# Substitutions in a minibinder against a Variovorax DUF6188 family protein

The target is a DUF6188 family protein from Variovorax.

Target sequence: MVSVPTEPVSQVVFVHDYFQVVFHGDCFSFYGPVEVRNDDRELTQGRPGFCDALVELIGERATSVVVGDDGELTIAFSSGAGLRARPGPPDVGPEAWLFNGPSRQIVGSACC

Starting binder sequence: LRRRRARIMVRARPSRDGAGSARLRVLELRADDLSAVIRRFFERFASRPGYSEVSVVAMSPEATDELLARVERNGGRVPADFPPRRRQ

The two are predicted to dock like this:
Amino acid sequence: MVSVPTEPVSQVVFVHDYFQVVFHGDCFSFYGPVEVRNDDRELTQGRPGFCDALVELIGERATSVVVGDDGELTIAFSSGAGLRARPGPPDVGPEAWLFNGPSRQIVGSACC
Amino acid sequence: LRRRRARIMVRARPSRDGAGSARLRVLELRADDLSAVIRRFFERFASRPGYSEVSVVAMSPEATDELLARVERNGGRVPADFPPRRRQ
Repeated sequence: MVSVPTEPVSQVVFVHDYFQVVFHGDCFSFYGPVEVRNDDRELTQGRPGFCDALVELIGERATSVVVGDDGELTIAFSSGAGLRARPGPPDVGPEAWLFNGPSRQIVGSACC
Repeated sequence: LRRRRARIMVRARPSRDGAGSARLRVLELRADDLSAVIRRFFERFASRPGYSEVSVVAMSPEATDELLARVERNGGRVPADFPPRRRQ
């Protein structure tokens, strides 16, 4: 389904209404609600420290990528940090997250 | 690392896409300030006339150095595919 990136996080991109976590050539885009966990803290989008926690992922390697039956995306990192992206409500838009992987693989929260 | 060496860069795209002049601003990151800095930046700059998208990019030091070197070789122009825009 979603390929686990083999390169570490090289970039975190913030746009006013979404963000991206980039593993060199592989890219996750997050348009809906996201929770990041690092150290012993769990931070939801919009809270102080959320963007800082995302930037701390730079240099980290993903150890797993799981897509649940409801379209929830969970990424675990080598440090024990994690990202969780919930699928958005159906009437908010078609995608809560999108993955652009190797060989033009494209997977989104509404797929499957 | 206690101090992230990630660099903050600003990319603004003109309304017609792909021909933008980008502003690159390198900041030393402080973990407890970044969310507020990004929010304030977007409040001040994201809706400026003539630009369709503004982004703030944090990059590893290696990626930053490679990008800056490429910008210098290209006469100061930021590559059109930076930051990555696969699909919206």

All structures and binding changes described here are computational predictions, not measurements.

## L29S + A31S

Both substitutions lie in a binder loop, where L29 has no lasting target contact and A31 grazes target D52. The mutant is a poorer predicted binder than the starting design and cannot be placed reliably on the target. The two hydrophobic residues may support the binder's own fold, but their effects are not separated.

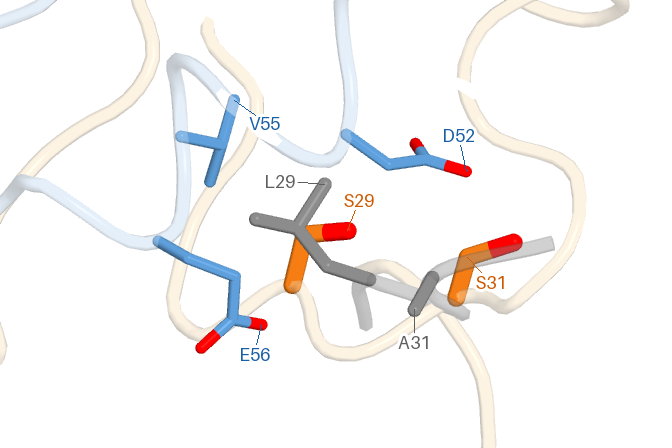
L29S + A31S with target D52, V55 and E56, showing old side chains in gray, new ones in orange and target residues in blue. The close-ups each come from a single predicted structure, whose polar contacts are dashed; the text follows the consensus of the predictions, so the two can differ.

## S55A

Binder S55, on the third strand, lightly touches target V13, F14 and V15. Predicted binding is essentially unchanged, and the starting design stays. Alanine makes the same glancing contacts, suggesting that the hydroxyl contributes little.

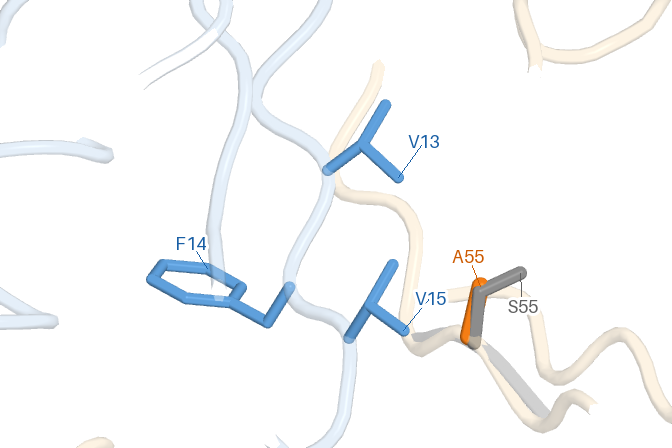
S55A beside target V13, F14 and V15.

## L29F + L34E

Binder L29 is off the interface, whereas L34, in the helix, lies against target C51, D52 and V55 and hydrogen-bonds to D52 through its backbone. The pair is predicted to destabilize the complex and is dropped. No dependable binding mode emerges. A carboxylate probably suits neither the hydrophobic patch nor the acidic D52, although L29F may also contribute.

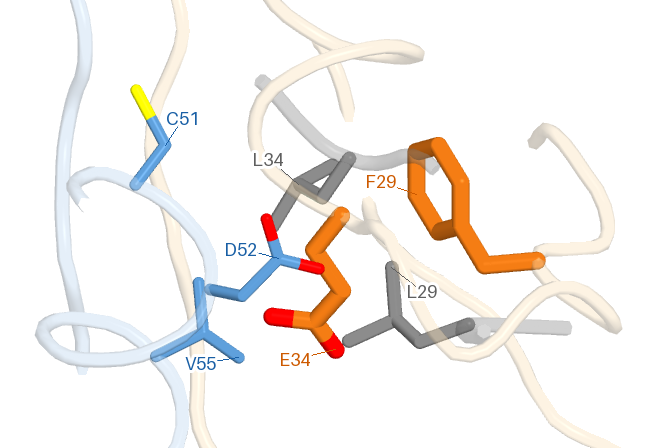
L29F + L34E overlaid on the earlier design's pose, with target C51, D52 and V55.

## D33N

D33, in the loop before the binder's helix, has marginal contact with target D52. The mutant is comparable by the score and is not adopted. Asparagine remains just as peripheral, so any repulsion between the two aspartates appears minor.

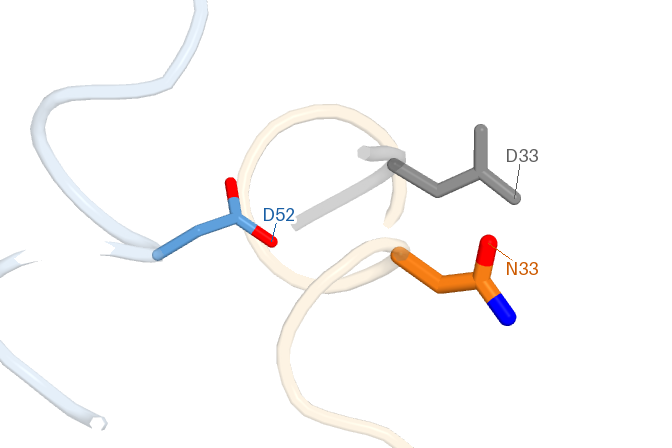
D33N near target D52.

## R48L

Binder R48 is a loop residue with no persistent target contact. The substitution is expected to enhance affinity, and this mutant becomes the working design. Leucine also stays clear of the target, leaving the gain unexplained by contacts.

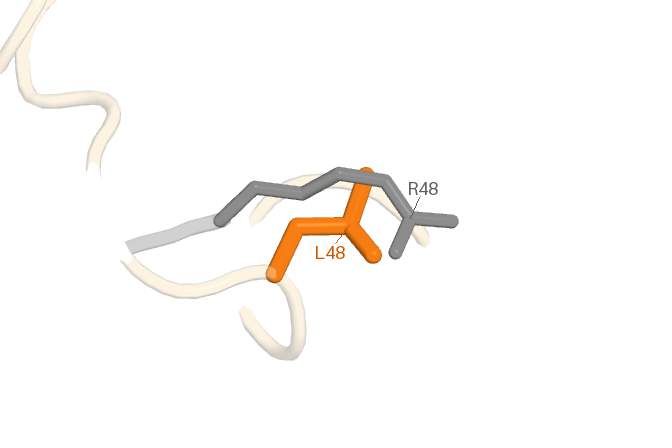
R48L, with no target residue close enough to be drawn.

## F42Q + R85S

In the binder's helix, F42 rests on target F14, V15 and H16, while R85, in the C-terminal tail, brushes target Q20. Predicted binding is weaker than for the working design, and both substitutions are discarded. The mutant's position on the target is uncertain. Loss of aromatic packing is a plausible cause, but neither substitution is tested alone.

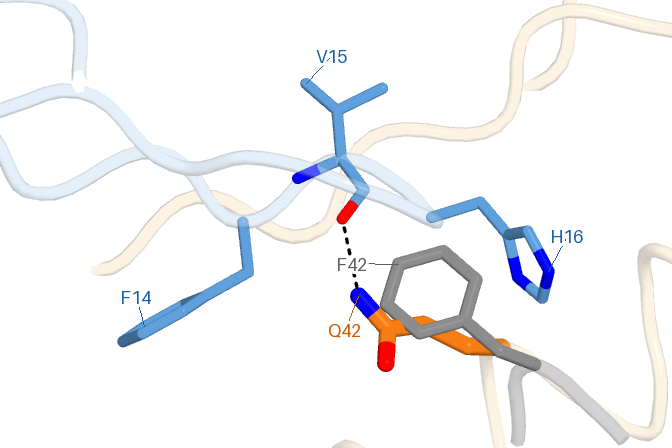
The F42Q substitution with target F14, V15 and H16.

## R11V

R11, on the binder's first strand, does not steadily engage the target. The mutant is a better predicted binder and is carried forward. Valine makes no steady contact either, but binder R86 gains a salt bridge with target D17, while binder P84 loses a backbone hydrogen bond to target Q20. Valine favors strands, so it may act indirectly through the fold.

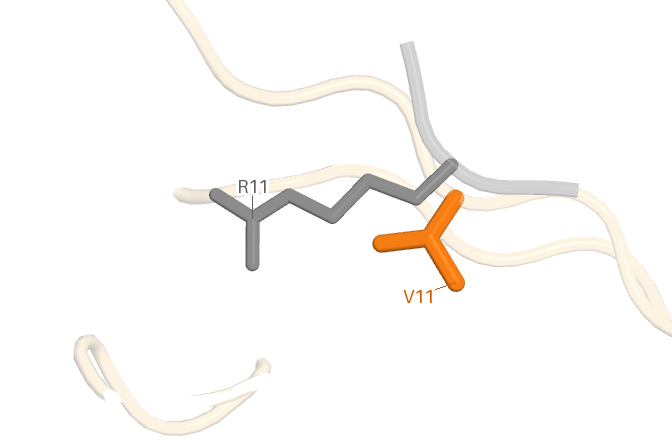
R11V, with no target residue near enough to be shown.

## D32E + S55A

Binder loop residue D32 grazes target D52, and binder S55 skims target V13, F14 and V15. Together the substitutions are predicted to stabilize the complex, and both enter the working design.

E32 has no steady target contact, and A55 keeps the light ones. In the binder's tail, R85 and R86 gain backbone hydrogen bonds to target Q20 and Y31, respectively, and R87 gains a salt bridge with target E95. The better-attached tail may explain the result. S55A alone was neutral in an earlier background, which hints at D32E or the combination.

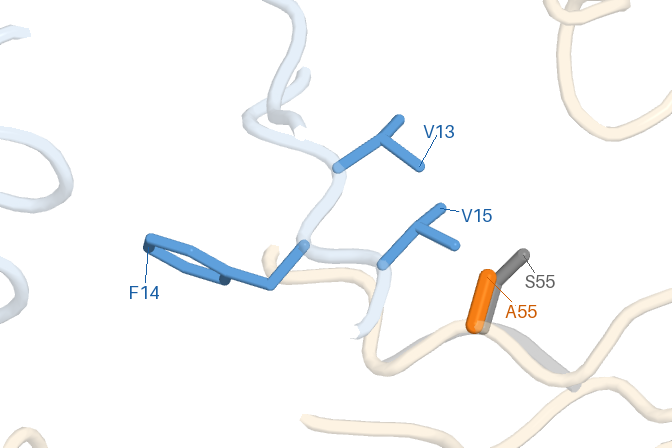
The S55A substitution next to target V13, F14 and V15.

## I8Y

Binder I8, on the first strand, makes no regular contact with the target. Predicted binding is stronger with tyrosine, which is retained. The longer side chain just reaches target V55 and may extend the hydrophobic interface. The gain comes despite the loss of the salt bridge between binder R87 and target E95.

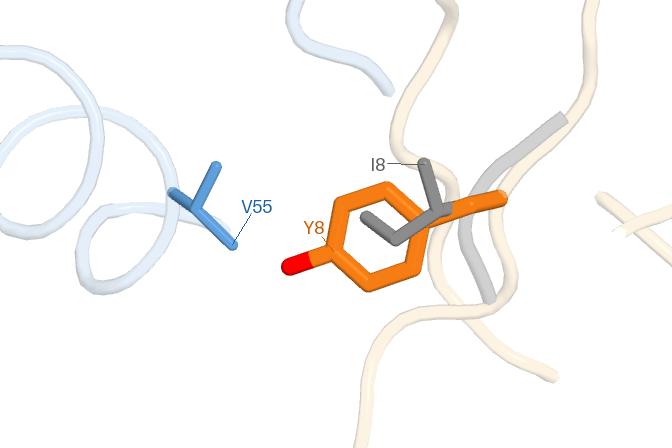
I8Y near target V55.

## A6V

A6, in the binder's N-terminal loop, only skirts target V55 and I58. Expected affinity is about the same, so the working design stands. Valine does settle against both residues, but the added hydrophobic contact brings no clear benefit here.

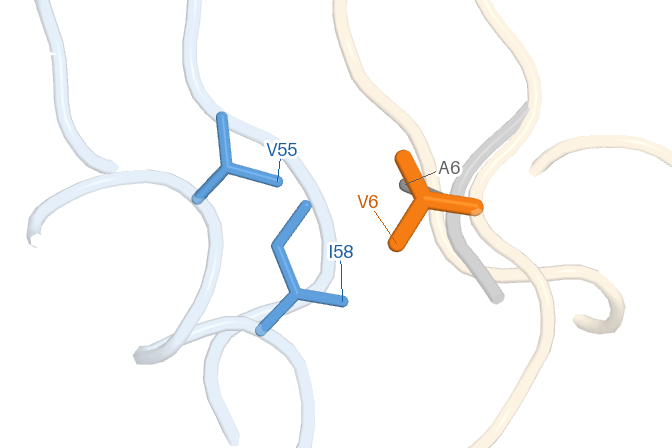
A6V with target V55 and I58.

## S21E

Binder S21 occupies a loop without sustained target contact. The mutant is neither superior nor inferior by the score and is set aside. Glutamate likewise finds no partner on the target, which probably explains why the charge matters little.

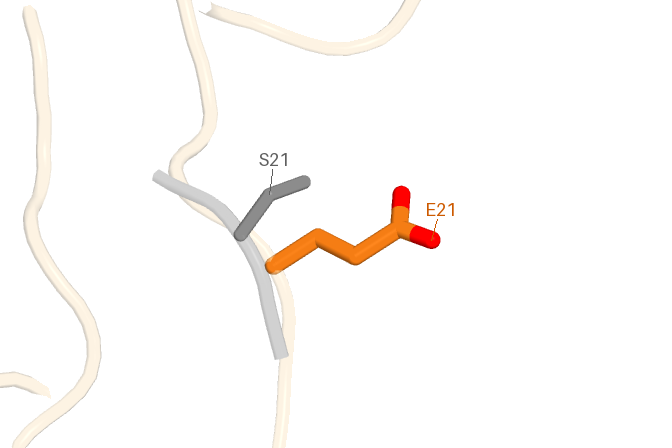
S21E, with no target residue within drawing range.

## L34Y

L34 in the binder's helix contacts target C51, D52 and V55, with a backbone hydrogen bond to D52. The mutant is a far poorer predicted binder and is rejected.

Tyrosine keeps the D52 interactions but loses C51 and V55. The adjacent binder S35 also loses hydrogen bonds to target D52 and to the backbone of target G49 and F50. New contacts of binder V57 with target Q11 and binder P83 with target V13 do not compensate. The site appears to need a compact nonpolar side chain, consistent with the earlier mutant containing L34E.

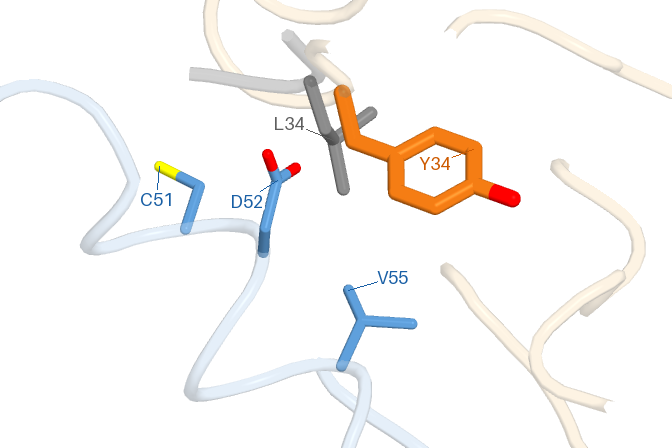
L34Y with target C51, D52 and V55.

## A6V + V26E

Binder A6 lightly contacts target V55 and I58, whereas V26, on the binder's second strand, has no stable contact. This mutant is superior by the score and replaces the working design.

V6 again lies against V55 and I58, and binder V57 gains contact with target Q11. Because A6V alone was neutral in the same background, the gain seems to require V26E, by itself or with V6. E26 has no steady target contact, so the mechanism is unclear.

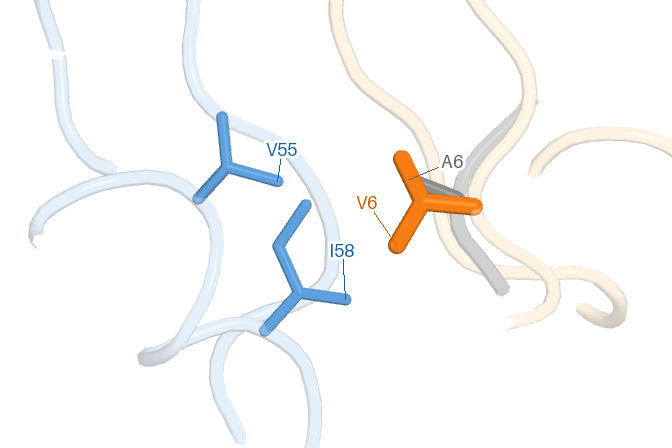
The A6V substitution against target V55 and I58.

## R86V

In the binder's tail, R86 forms a salt bridge with target D17, leans on target Y18 and Y31, and hydrogen-bonds to Y31 through its backbone. The substitution is expected to reduce affinity, and arginine stays.

Valine only brushes target Y18, Q20, S29 and Y31. Binder P84 trades contact with target Q20 for V22, and binder R85 loses its backbone hydrogen bond to Q20. Arginine's charge and long reach probably hold the tail in place.

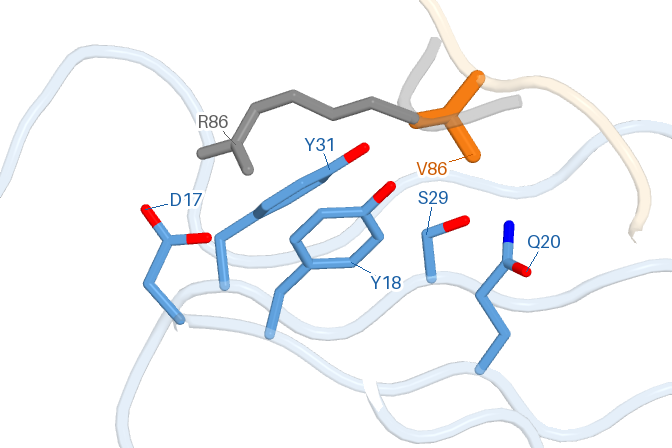
R86V among target D17, Y18, Q20, S29 and Y31.

## V56F

Binder V56, on the third strand, shares a backbone hydrogen bond with target F14. Predicted binding stays roughly level, and valine is kept. Phenylalanine preserves the bond and adds packing against F14, while binder V57 loses contact with target Q11. These changes may offset each other, or the backbone pairing may be what chiefly matters.

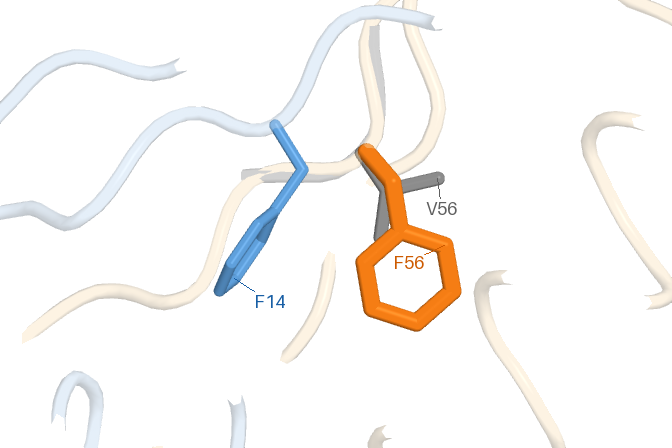
V56F beside target F14.

## A58L

On the same binder strand, A58 pairs with the backbone of target V12 and sits against target V55. Leucine is predicted to destabilize the complex greatly and is not retained.

It keeps both interactions and reaches target F14. Binder F82 also gains contact with target Q11, and binder P84 a backbone hydrogen bond to target Q20. However, binder V6 loses target V55 and I58, and binder A46 loses target H16. The larger side chain probably crowds the interface and displaces other contacts.

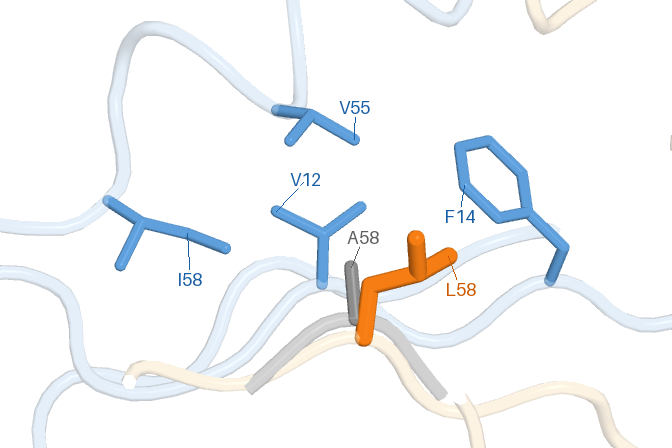
A58L among target V12, F14, V55 and I58.

## Final design and target preferences

The best design overall carries A6V + I8Y + R11V + V26E + D32E + R48L + S55A. It is a far better predicted binder than the starting design, and its interface is modelled with confidence.

Final binder sequence: LRRRRVRYMVVARPSRDGAGSARLRELELRAEDLSAVIRRFFERFASLPGYSEVAVVAMSPEATDELLARVERNGGRVPADFPPRRRQ

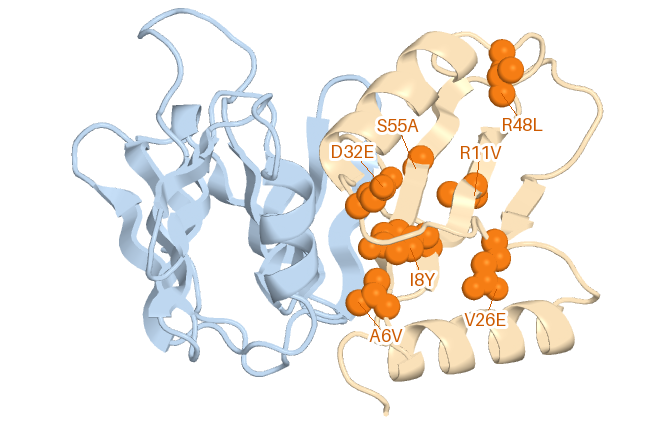
The final complex, with the target in pale blue, the binder in pale orange and side chains that differ from the start as orange spheres.

The predictions favor preserving the backbone pairing of binder V56, A58 and S60 with target F14, V12 and S10. Position 56 tolerates an aromatic ring, whereas position 58 appears to need a small side chain.

In the binder's helix, the favored arrangement has leucine at 34 against target C51 and V55, with hydrophobic I38 and F42 covering target F14. Binder S35 supplies hydrogen bonds to target D52 and the backbone of G49, F50 and C51. Of these positions, only 34 is tested alone.

At the edges, the predictions favor tyrosine at binder position 8 against target V55, and arginine at 86 to engage target D17, Y18 and Y31. Substitutions without steady target contact, such as R11V and R48L, can also improve predicted binding.

The substitutions to avoid are those that add bulk at binder positions 34 or 58, or replace R86 with a short nonpolar residue. Less certainly, the paired mutants argue against polar replacements for binder L34, F42, L29 and A31.